User: The target is a bacterial toxin-antitoxin system toxin of the GNAT family, possibly just one domain of it, and the binder is a nanobody.

Target sequence: MIVAENEQGALAAFMGIEGQKLEMLFISPEERERGLERKLFQYGMEKFAVNTLGVNEQNPQANGFYEHMGFQVFKRTDHDEQGNPYPILYMRPV

Starting nanobody: QVQLVESGGGLVQVGGSLRLSCVVSGSQGMTQSKGWYRQAPGKRREMVADIMSAPFNIYAGSVKGRFTISRDNAKKTSYLQMNNVKPEDTGVYYCRLRQQFEYWGQGTQVTVSS

Predicted complex (target, then binder):
Amino acid sequence: MIVAENEQGALAAFMGIEGQKLEMLFISPEERERGLERKLFQYGMEKFAVNTLGVNEQNPQANGFYEHMGFQVFKRTDHDEQGNPYPILYMRPV
Amino acid sequence: QVQLVESGGGLVQVGGSLRLSCVVSGSQGMTQSKGWYRQAPGKRREMVADIMSAPFNIYAGSVKGRFTISRDNAKKTSYLQMNNVKPEDTGVYYCRLRQQFEYWGQGTQVTVSS
Repeated sequence: MIVAENEQGALAAFMGIEGQKLEMLFISPEERERGLERKLFQYGMEKFAVNTLGVNEQNPQANGFYEHMGFQVFKRTDHDEQGNPYPILYMRPV
Repeated sequence: QVQLVESGGGLVQVGGSLRLSCVVSGSQGMTQSKGWYRQAPGKRREMVADIMSAPFNIYAGSVKGRFTISRDNAKKTSYLQMNNVKPEDTGVYYCRLRQQFEYWGQGTQVTVSS
């Protein structure tokens, strides 16, 4: 897990990576609209070689963000990894 | 010539504190150490703290709340404040500078004893 702090030392974001897969990316509400998502995701790509991720198909804003970052869907499943009936789109760089 | 010199390592008791310094010389105004890494015997070098872009600092989850990275631009010095140290913090600590080439210091040993 990687933690980002703002200049006051407060939690700004965290990013979970397993191997080369992004498992989570959270930005605190106070830090949104500052470009932190893009900067942190790029850090994950550059430093941890992140090259895959999964997003819930029912979350089109997340899909749009990763497509803007140069990722594309390459696989879809009907259930998430916990077996719940939530379809997952798996994405990787173009 | 760019040179990085770490200092401040040594023996520290569990729960204690230590402050590491990294001085960059031979590069003016545009270059400072951005990150601290550590390597325990038999393990890979791992990121401990890094400056991603102002104003955000990044930490390994294992050191969050215990370690703080900072800089003094006038002295071209990067600091790692280590608080509440644990045995797993033992290792050689390196500062890193990335430009056209990647530069590392020689490292400073930190040993946490009970």

Where do they meet?

Advisor: The nanobody's CDR2 runs alongside the target's first strand, around Val3 and Glu5, and against a helix bearing Leu36, Lys39, Leu40 and Tyr43. CDR3 lies near target Lys47. Numbering is sequential along each chain, not an antibody scheme. All structures and binding effects here are computed estimates that experiments would have to confirm.

User: The first candidate changes the binder's CDR2 with p.Asp50Phe, p.Met52Phe, p.Ser53Asn and p.Phe56Met. On the target, Asp50 hydrogen-bonds to Tyr43, Met52 touches Lys39, Leu40 and Tyr43, Ser53 meets Lys39, and Phe56 rests against Asn6, Ala12 and Leu36. What happens?

Advisor: Predicted binding is far weaker, and no reliable pose emerges. Losing the hydrogen bond while reshaping neighboring side chains probably spoils the fit.

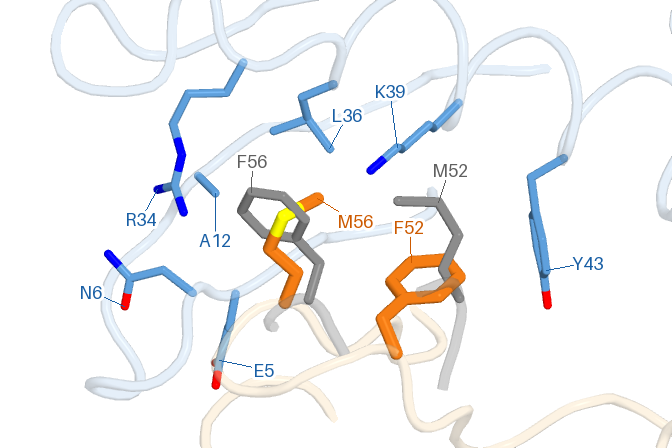
Binder p.Met52Phe and p.Phe56Met, laid onto the earlier pose near target Leu36, Lys39 and Tyr43, with old side chains gray, new ones orange and target residues blue. Throughout, dashed lines are the polar contacts of just the one model drawn; the text goes by what most predictions agree on, which may be fewer bonds.

User: What about p.Tyr59Phe? This CDR2 tyrosine pairs its backbone with target Val3 and leans on Glu5.

Advisor: Predicted binding is essentially unchanged, so the starting design stays. Phenylalanine keeps both contacts, suggesting the hydroxyl contributes little.

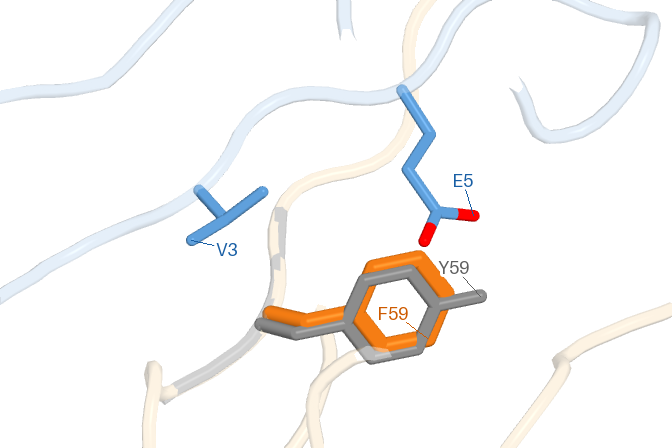
Binder p.Tyr59Phe beside target Val3 and Glu5.

User: Take p.Ala54Gly, p.Phe56Gly, p.Asn57His and p.Tyr59Ser. Ala54 grazes target Lys39, Phe56 covers the Leu36 patch, and Asn57 and Tyr59 pair backbones with target Glu5 and Val3.

Advisor: This candidate underperforms badly in silico and cannot be placed with confidence. Removing aromatic rings likely costs packing, and the glycines may loosen the loop.

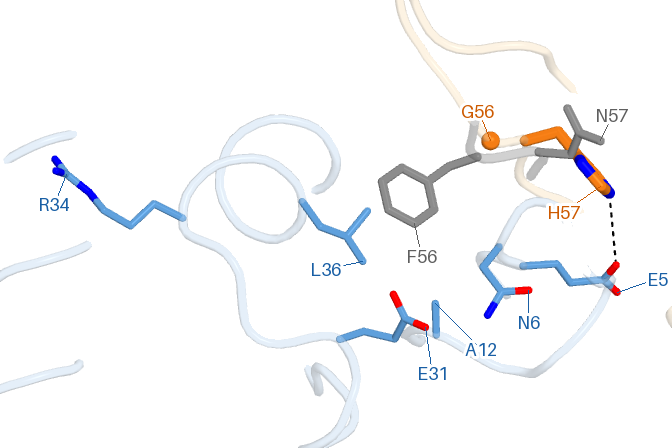
Binder p.Phe56Gly and p.Asn57His near target Glu5, Asn6, Ala12 and Leu36.

User: In CDR3, Arg96 sits near the like-charged target Lys47. How does p.Arg96Lys fare?

Advisor: It performs about the same in silico and is not kept. Lysine leaves the like charges together, which may be why. Binder Met52 also loses touch with target Tyr43.

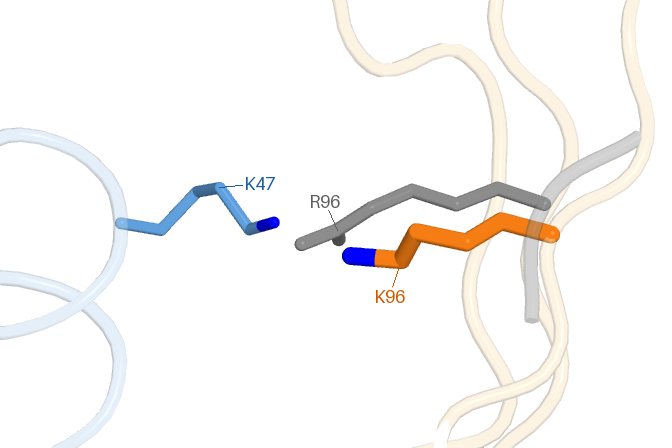
Binder p.Arg96Lys near target Lys47.

User: And p.Asp50Glu, p.Ser53Asn, p.Phe56Leu and p.Tyr59Gly? The old residues meet target Tyr43, Lys39, the Leu36 patch and the first strand, respectively.

Advisor: Predicted binding is much weaker, with no dependable pose. Glutamate keeps the charge and leucine the hydrophobicity, but their shapes differ, and glycine favors strands poorly. Any of these could contribute.

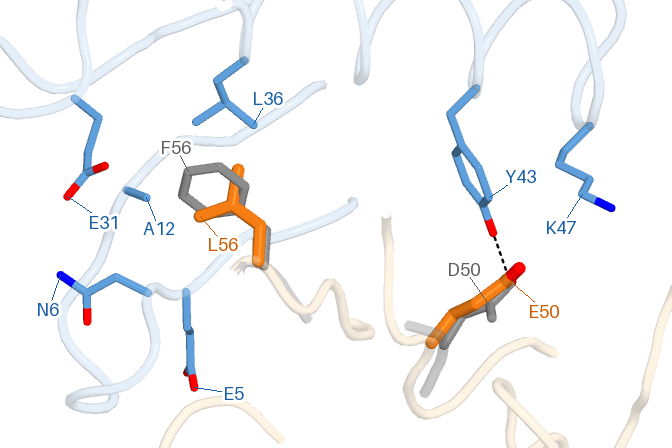
Binder p.Phe56Leu and p.Asp50Glu near target Ala12, Leu36 and Tyr43.

User: Another candidate combines p.Ser53Tyr, p.Phe56Gln, p.Tyr59Asn and p.Arg98Lys. Ser53 touches target Lys39, Phe56 the Leu36 patch and Tyr59 the strand, while Arg98 in CDR3 faces target Lys47.

Advisor: It underperforms by a wide margin in silico, and its position is uncertain. Polar glutamine is plausibly a poor partner for target Ala12 and Leu36, though it is not tested alone.

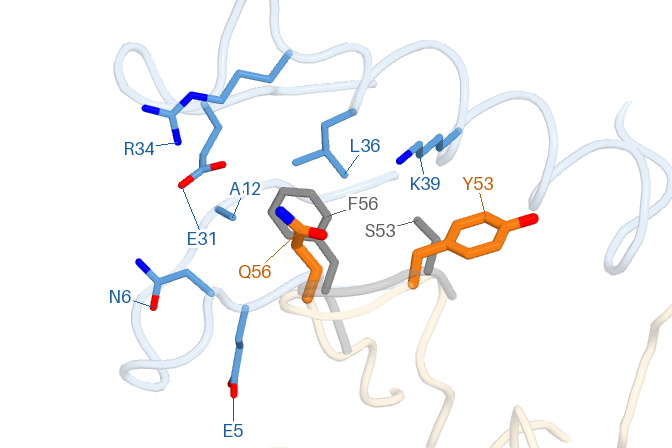
Binder p.Phe56Gln and p.Ser53Tyr near target Ala12, Leu36 and Lys39.

User: Ile58 in CDR2 nestles against target Ile2 and Tyr43. What does p.Ile58Pro do?

Advisor: This single mutation makes predicted binding far weaker and leaves no credible pose. Proline lacks a backbone NH and restricts the chain, so it probably distorts the segment that pairs with the target's strand.

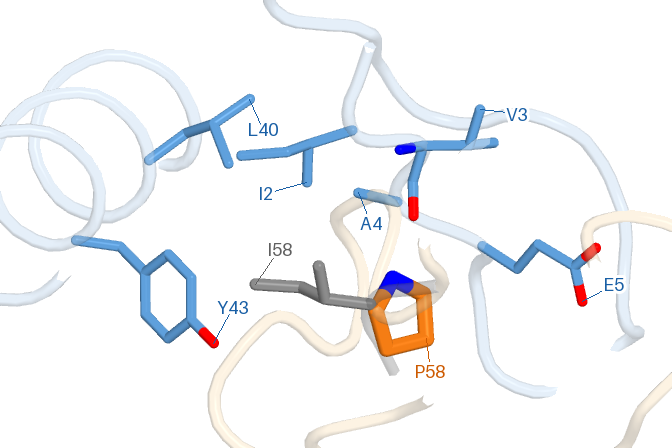
Binder p.Ile58Pro, laid onto the earlier pose near target Ile2, Ala4 and Tyr43.

User: How about p.Asn57Pro with p.Arg98Gln? Asn57 makes a backbone hydrogen bond with target Glu5, and Arg98 is close to target Lys47.

Advisor: The pair underperforms in silico, without a trustworthy pose. Proline may disrupt the strand pairing, which would hide any benefit from removing a positive charge.

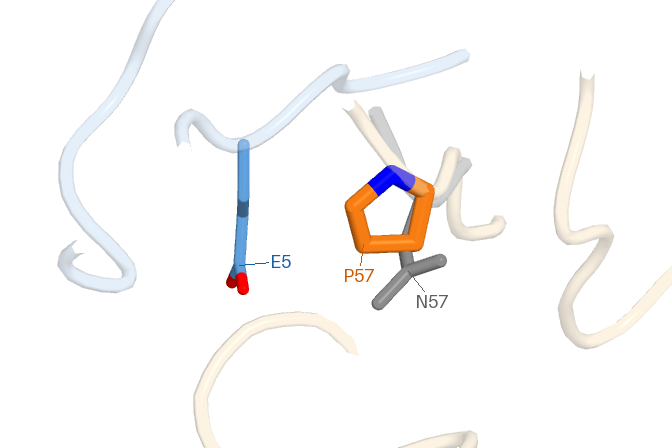
Binder p.Asn57Pro beside target Glu5.

User: Consider p.Met52Trp, p.Pro55Tyr, p.Asn57Ile and p.Ile58Tyr. On the target, Met52 lies against the helix, Pro55 touches Glu7, Asn57 pairs with Glu5, and Ile58 contacts Ile2 and Tyr43.

Advisor: Predicted binding is much weaker, and the placement is unreliable. Large rings at 52 and 58 may overfill the space beside target Leu40 and Tyr43. The starting nanobody remains the best design so far.

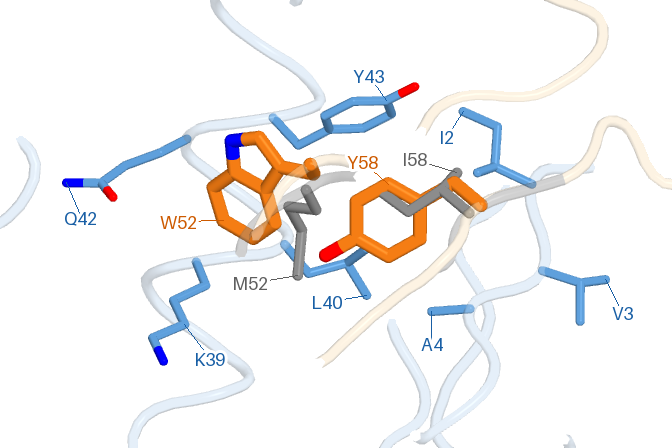
Binder p.Ile58Tyr and p.Met52Trp near target Ile2, Lys39, Leu40 and Tyr43.

User: What about p.Arg98Asp, where the arginine faces target Lys47?

Advisor: It outperforms the starting design in silico and becomes the best design so far. Asp98 forms a salt bridge with target Lys47, so turning repulsion into attraction is the likely reason. Binder framework residue Met47 also gains contact with target Ile2, while Met52 loses its contact with Tyr43.

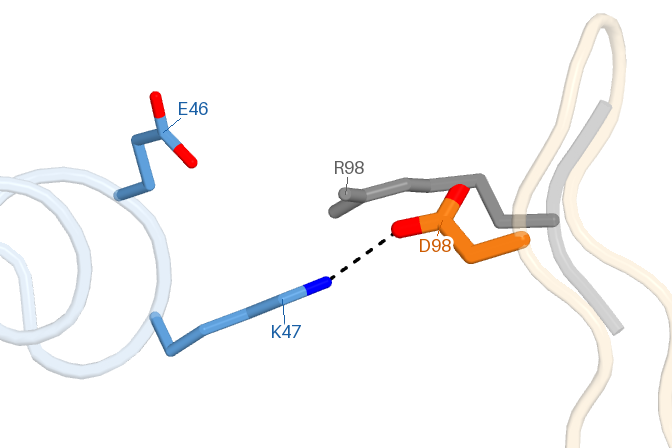
Binder p.Arg98Asp near target Glu46 and Lys47.

User: With Asp98 in place, Arg96 is still near target Lys47. What does p.Arg96Lys do now?

Advisor: Predicted binding hardly moves, so Arg96 stays. Lysine again presents a positive charge to target Lys47, and the two side chains appear interchangeable.

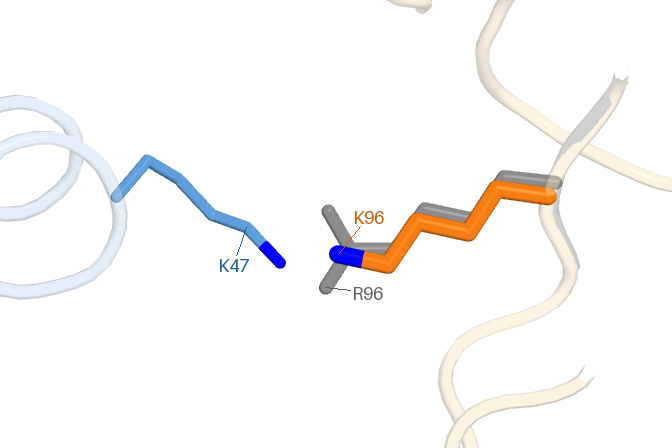
Binder p.Arg96Lys near target Lys47, in the Asp98 design.

User: Next come p.Asn57Lys and p.Ile58Leu. Asn57 pairs with the backbone of target Glu5, and Ile58 touches target Ile2 and Tyr43.

Advisor: Predicted binding is stronger, and both mutations carry forward. Lys57 retains the backbone bond, while Leu58 keeps the old contacts and also reaches target Ala4 and Leu40. Leucine's branching may suit this hydrophobic hollow between strand and helix, but the pair's effects cannot be separated.

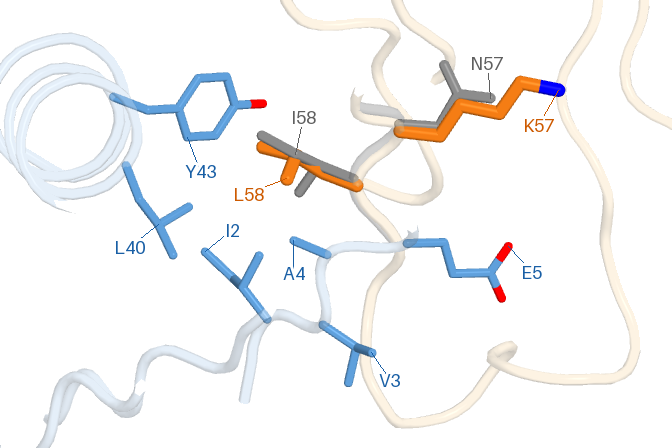
Binder p.Ile58Leu and p.Asn57Lys near target Ile2, Ala4, Glu5, Leu40 and Tyr43.

User: From there, take p.Asp50Tyr, p.Ser53Arg, p.Leu58Val and p.Arg96Lys. Asp50 bonds to target Tyr43, Ser53 now only brushes target Lys39, Leu58 fills the hollow, and Arg96 touches target Lys47.

Advisor: The candidate heavily underperforms the best design so far in silico, with no convincing pose. Valine may be too short for the hollow, tyrosine too bulky at 50, and Arg53 repelled by target Lys39.

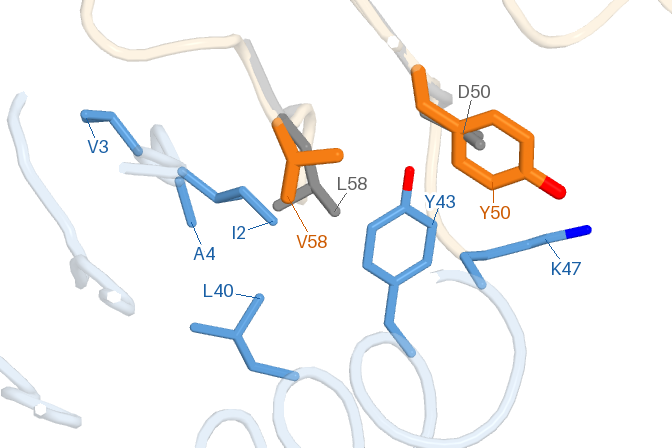
Binder p.Leu58Val and p.Asp50Tyr near target Ile2, Leu40 and Tyr43.

User: And p.Ser53Tyr, p.Leu58Arg, p.Tyr59Leu and p.Arg96Trp? The old residues sit at target Lys39, the hollow, the strand and Lys47, respectively.

Advisor: Predicted binding is far weaker, and the pose is unresolved. Burying arginine's charge among target Ile2, Ala4 and Leu40 is one plausible cause.

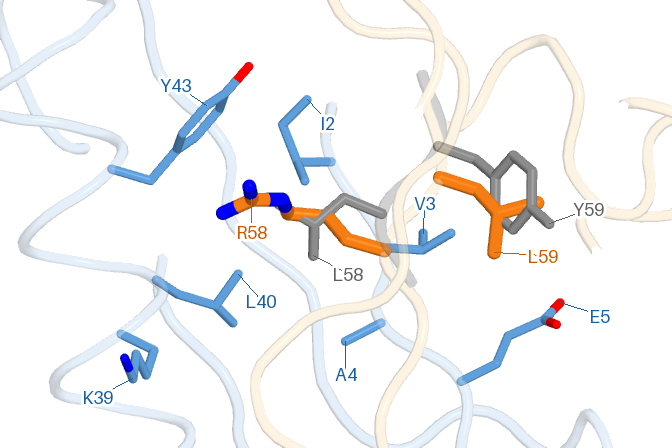
Binder p.Leu58Arg and p.Tyr59Leu near target Ile2, Val3, Glu5 and Leu40.

User: What of p.Pro55Leu, p.Lys57Arg, p.Tyr59Arg and p.Arg96Ser? Pro55 touches target Glu7, Lys57 and Tyr59 pair with the target's strand, and Arg96 lies against target Lys47.

Advisor: This set underperforms in silico. The strand pairing survives, Leu55 makes a backbone bond with target Glu7, Arg59 forms a salt bridge with target Glu5, and binder Tyr37 hydrogen-bonds to target Tyr43. However, Ser96 makes no lasting contact, and Asp98 loses its salt bridge to target Lys47. That loss may outweigh the gains.

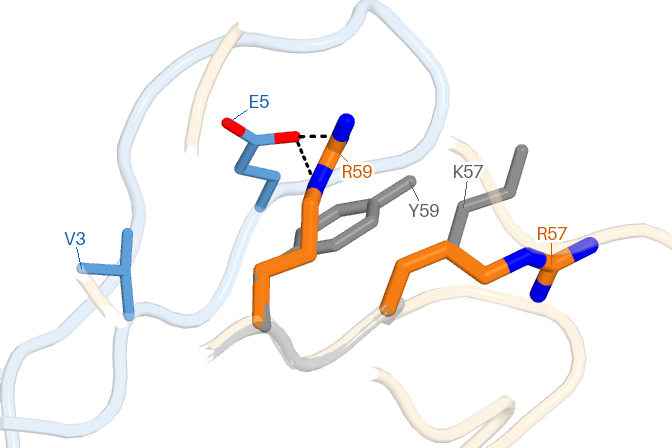
Binder p.Tyr59Arg and p.Lys57Arg beside target Val3 and Glu5.

User: Consider p.Ser33Gln in CDR1, p.Met52Leu in CDR2, and p.Gln100Gly and p.Glu102Gly in CDR3. Only Met52 has steady contacts, with target Lys39 and Leu40.

Advisor: Predicted binding is stronger, making this the best design so far. Leu52 keeps those contacts and regains target Tyr43, binder Ser53 hydrogen-bonds to target Lys39, and Gln33 lightly touches target Tyr43 and Lys47. A snugger fit against the helix may be responsible, though no mutation is isolated. The glycines make no steady contact, so their role is unexplained.

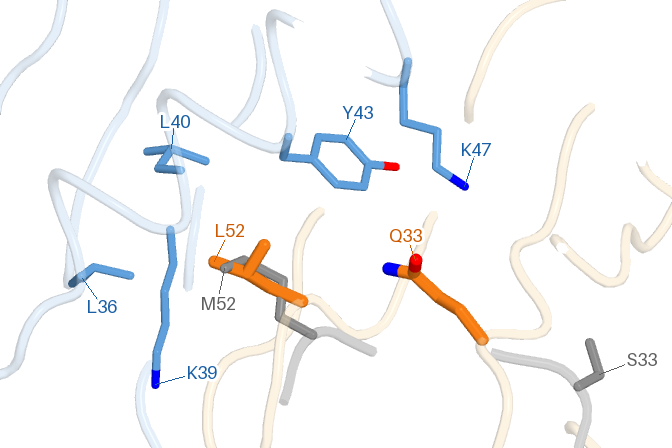
Binder p.Met52Leu and p.Ser33Gln near target Lys39, Leu40, Tyr43 and Lys47.

User: How do p.Asp50Asn and p.Leu52Asn compare? Asp50 hydrogen-bonds to target Tyr43, and Leu52 lies against target Lys39, Leu40 and Tyr43.

Advisor: They underperform severely in silico. Asn50 only skims target Tyr43, and Asn52 has no stable contact. Binder Ser53 loses its bond to target Lys39, although Ala54 gains one through its backbone. The helix seems to favor a charged hydrogen-bond acceptor beside a hydrophobic side chain, and this pair removes both.

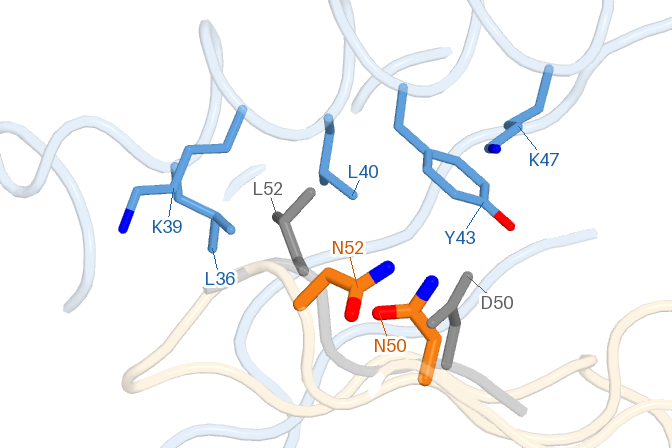
Binder p.Leu52Asn and p.Asp50Asn near target Lys39, Leu40 and Tyr43.

User: What about p.Pro55Ile with p.Tyr59Phe? Pro55 rests on target Glu7, and Tyr59 meets target Val3 and Glu5.

Advisor: Predicted binding is about level, and neither is kept. Phe59 preserves tyrosine's contacts, and Ile55 brushes target Glu5, Asn6 and Glu7. Binder Leu52 loses target Leu40 and Ser53 loses its bond to Lys39, so those contacts may not be essential.

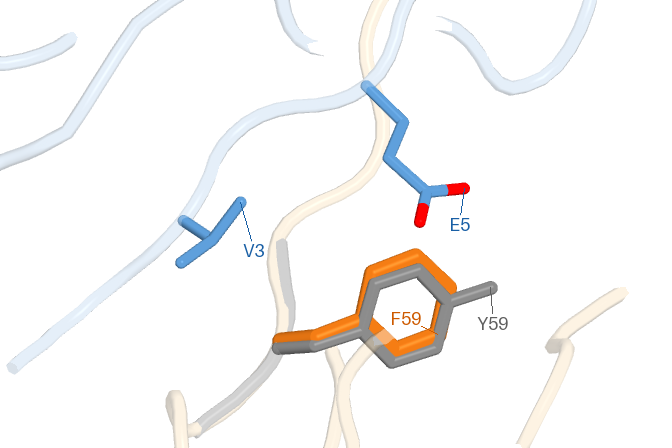
Binder p.Tyr59Phe next to target Val3 and Glu5.

User: Take p.Asp50Ala, p.Leu52Asp, p.Phe56Val and p.Asp98Tyr. Asp50 bonds to target Tyr43, Leu52 lies on the helix, Phe56 covers the Leu36 patch, and Asp98 bridges to target Lys47.

Advisor: Predicted binding is much weaker, with no reliable pose. The candidate removes the hydrogen-bonding and salt-bridging aspartates, shrinks the side chain at 56 and puts a charge against target Leu40, all of which probably contribute.

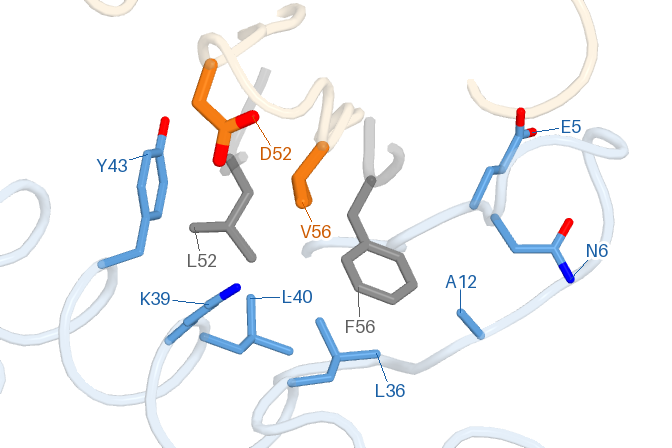
Binder p.Phe56Val and p.Leu52Asp, laid onto the earlier pose near target Ala12, Leu36, Leu40 and Tyr43.

User: Which design is best overall?

Advisor: It is the one carrying p.Ser33Gln, p.Met52Leu, p.Asn57Lys, p.Ile58Leu, p.Arg98Asp, p.Gln100Gly and p.Glu102Gly. It far outperforms the starting nanobody in silico, although its predicted interface is only moderately confident.

Final nanobody: QVQLVESGGGLVQVGGSLRLSCVVSGSQGMTQQKGWYRQAPGKRREMVADILSAPFKLYAGSVKGRFTISRDNAKKTSYLQMNNVKPEDTGVYYCRLDQGFGYWGQGTQVTVSS

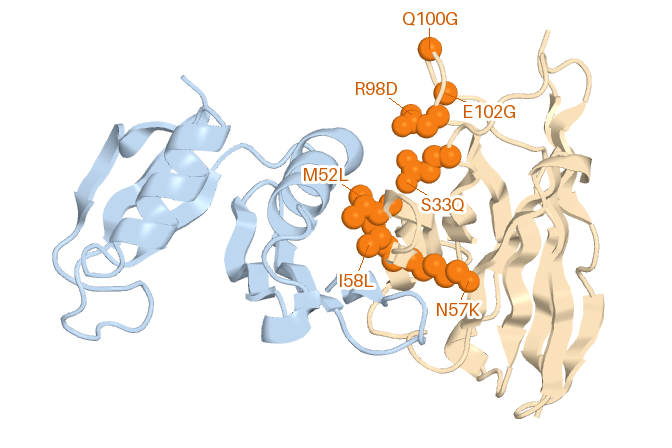
The whole final complex, with the target pale blue, the binder pale orange and side chains that differ from the start as orange spheres.

User: So what does this target want from a binder?

Advisor: The predictions favor an undistorted strand alongside the target's own, with binder positions 57, 59 and 61 making backbone bonds to target Glu5, Val3 and Met1. Tyrosine and phenylalanine serve equally at 59, and framework Lys64 adds a salt bridge to target Glu5.

They also favor hydrophobic side chains of the right shape: Leu58 in the hollow of target Ile2, Ala4, Leu40 and Tyr43, Leu52 against the helix, and Phe56 over target Asn6, Ala12 and Leu36. Every candidate replacing Phe56 fares far worse, though always with other mutations. Among polar contacts, they favor Asp50 for target Tyr43 and, on the clearest evidence, an acidic residue at 98 for target Lys47.

The predictions argue against proline in the pairing strand and a positive charge at 98. On the less direct evidence of combined mutations, they also argue against polar, charged or bulky aromatic side chains at 52 and 58, and against giving up Asp50.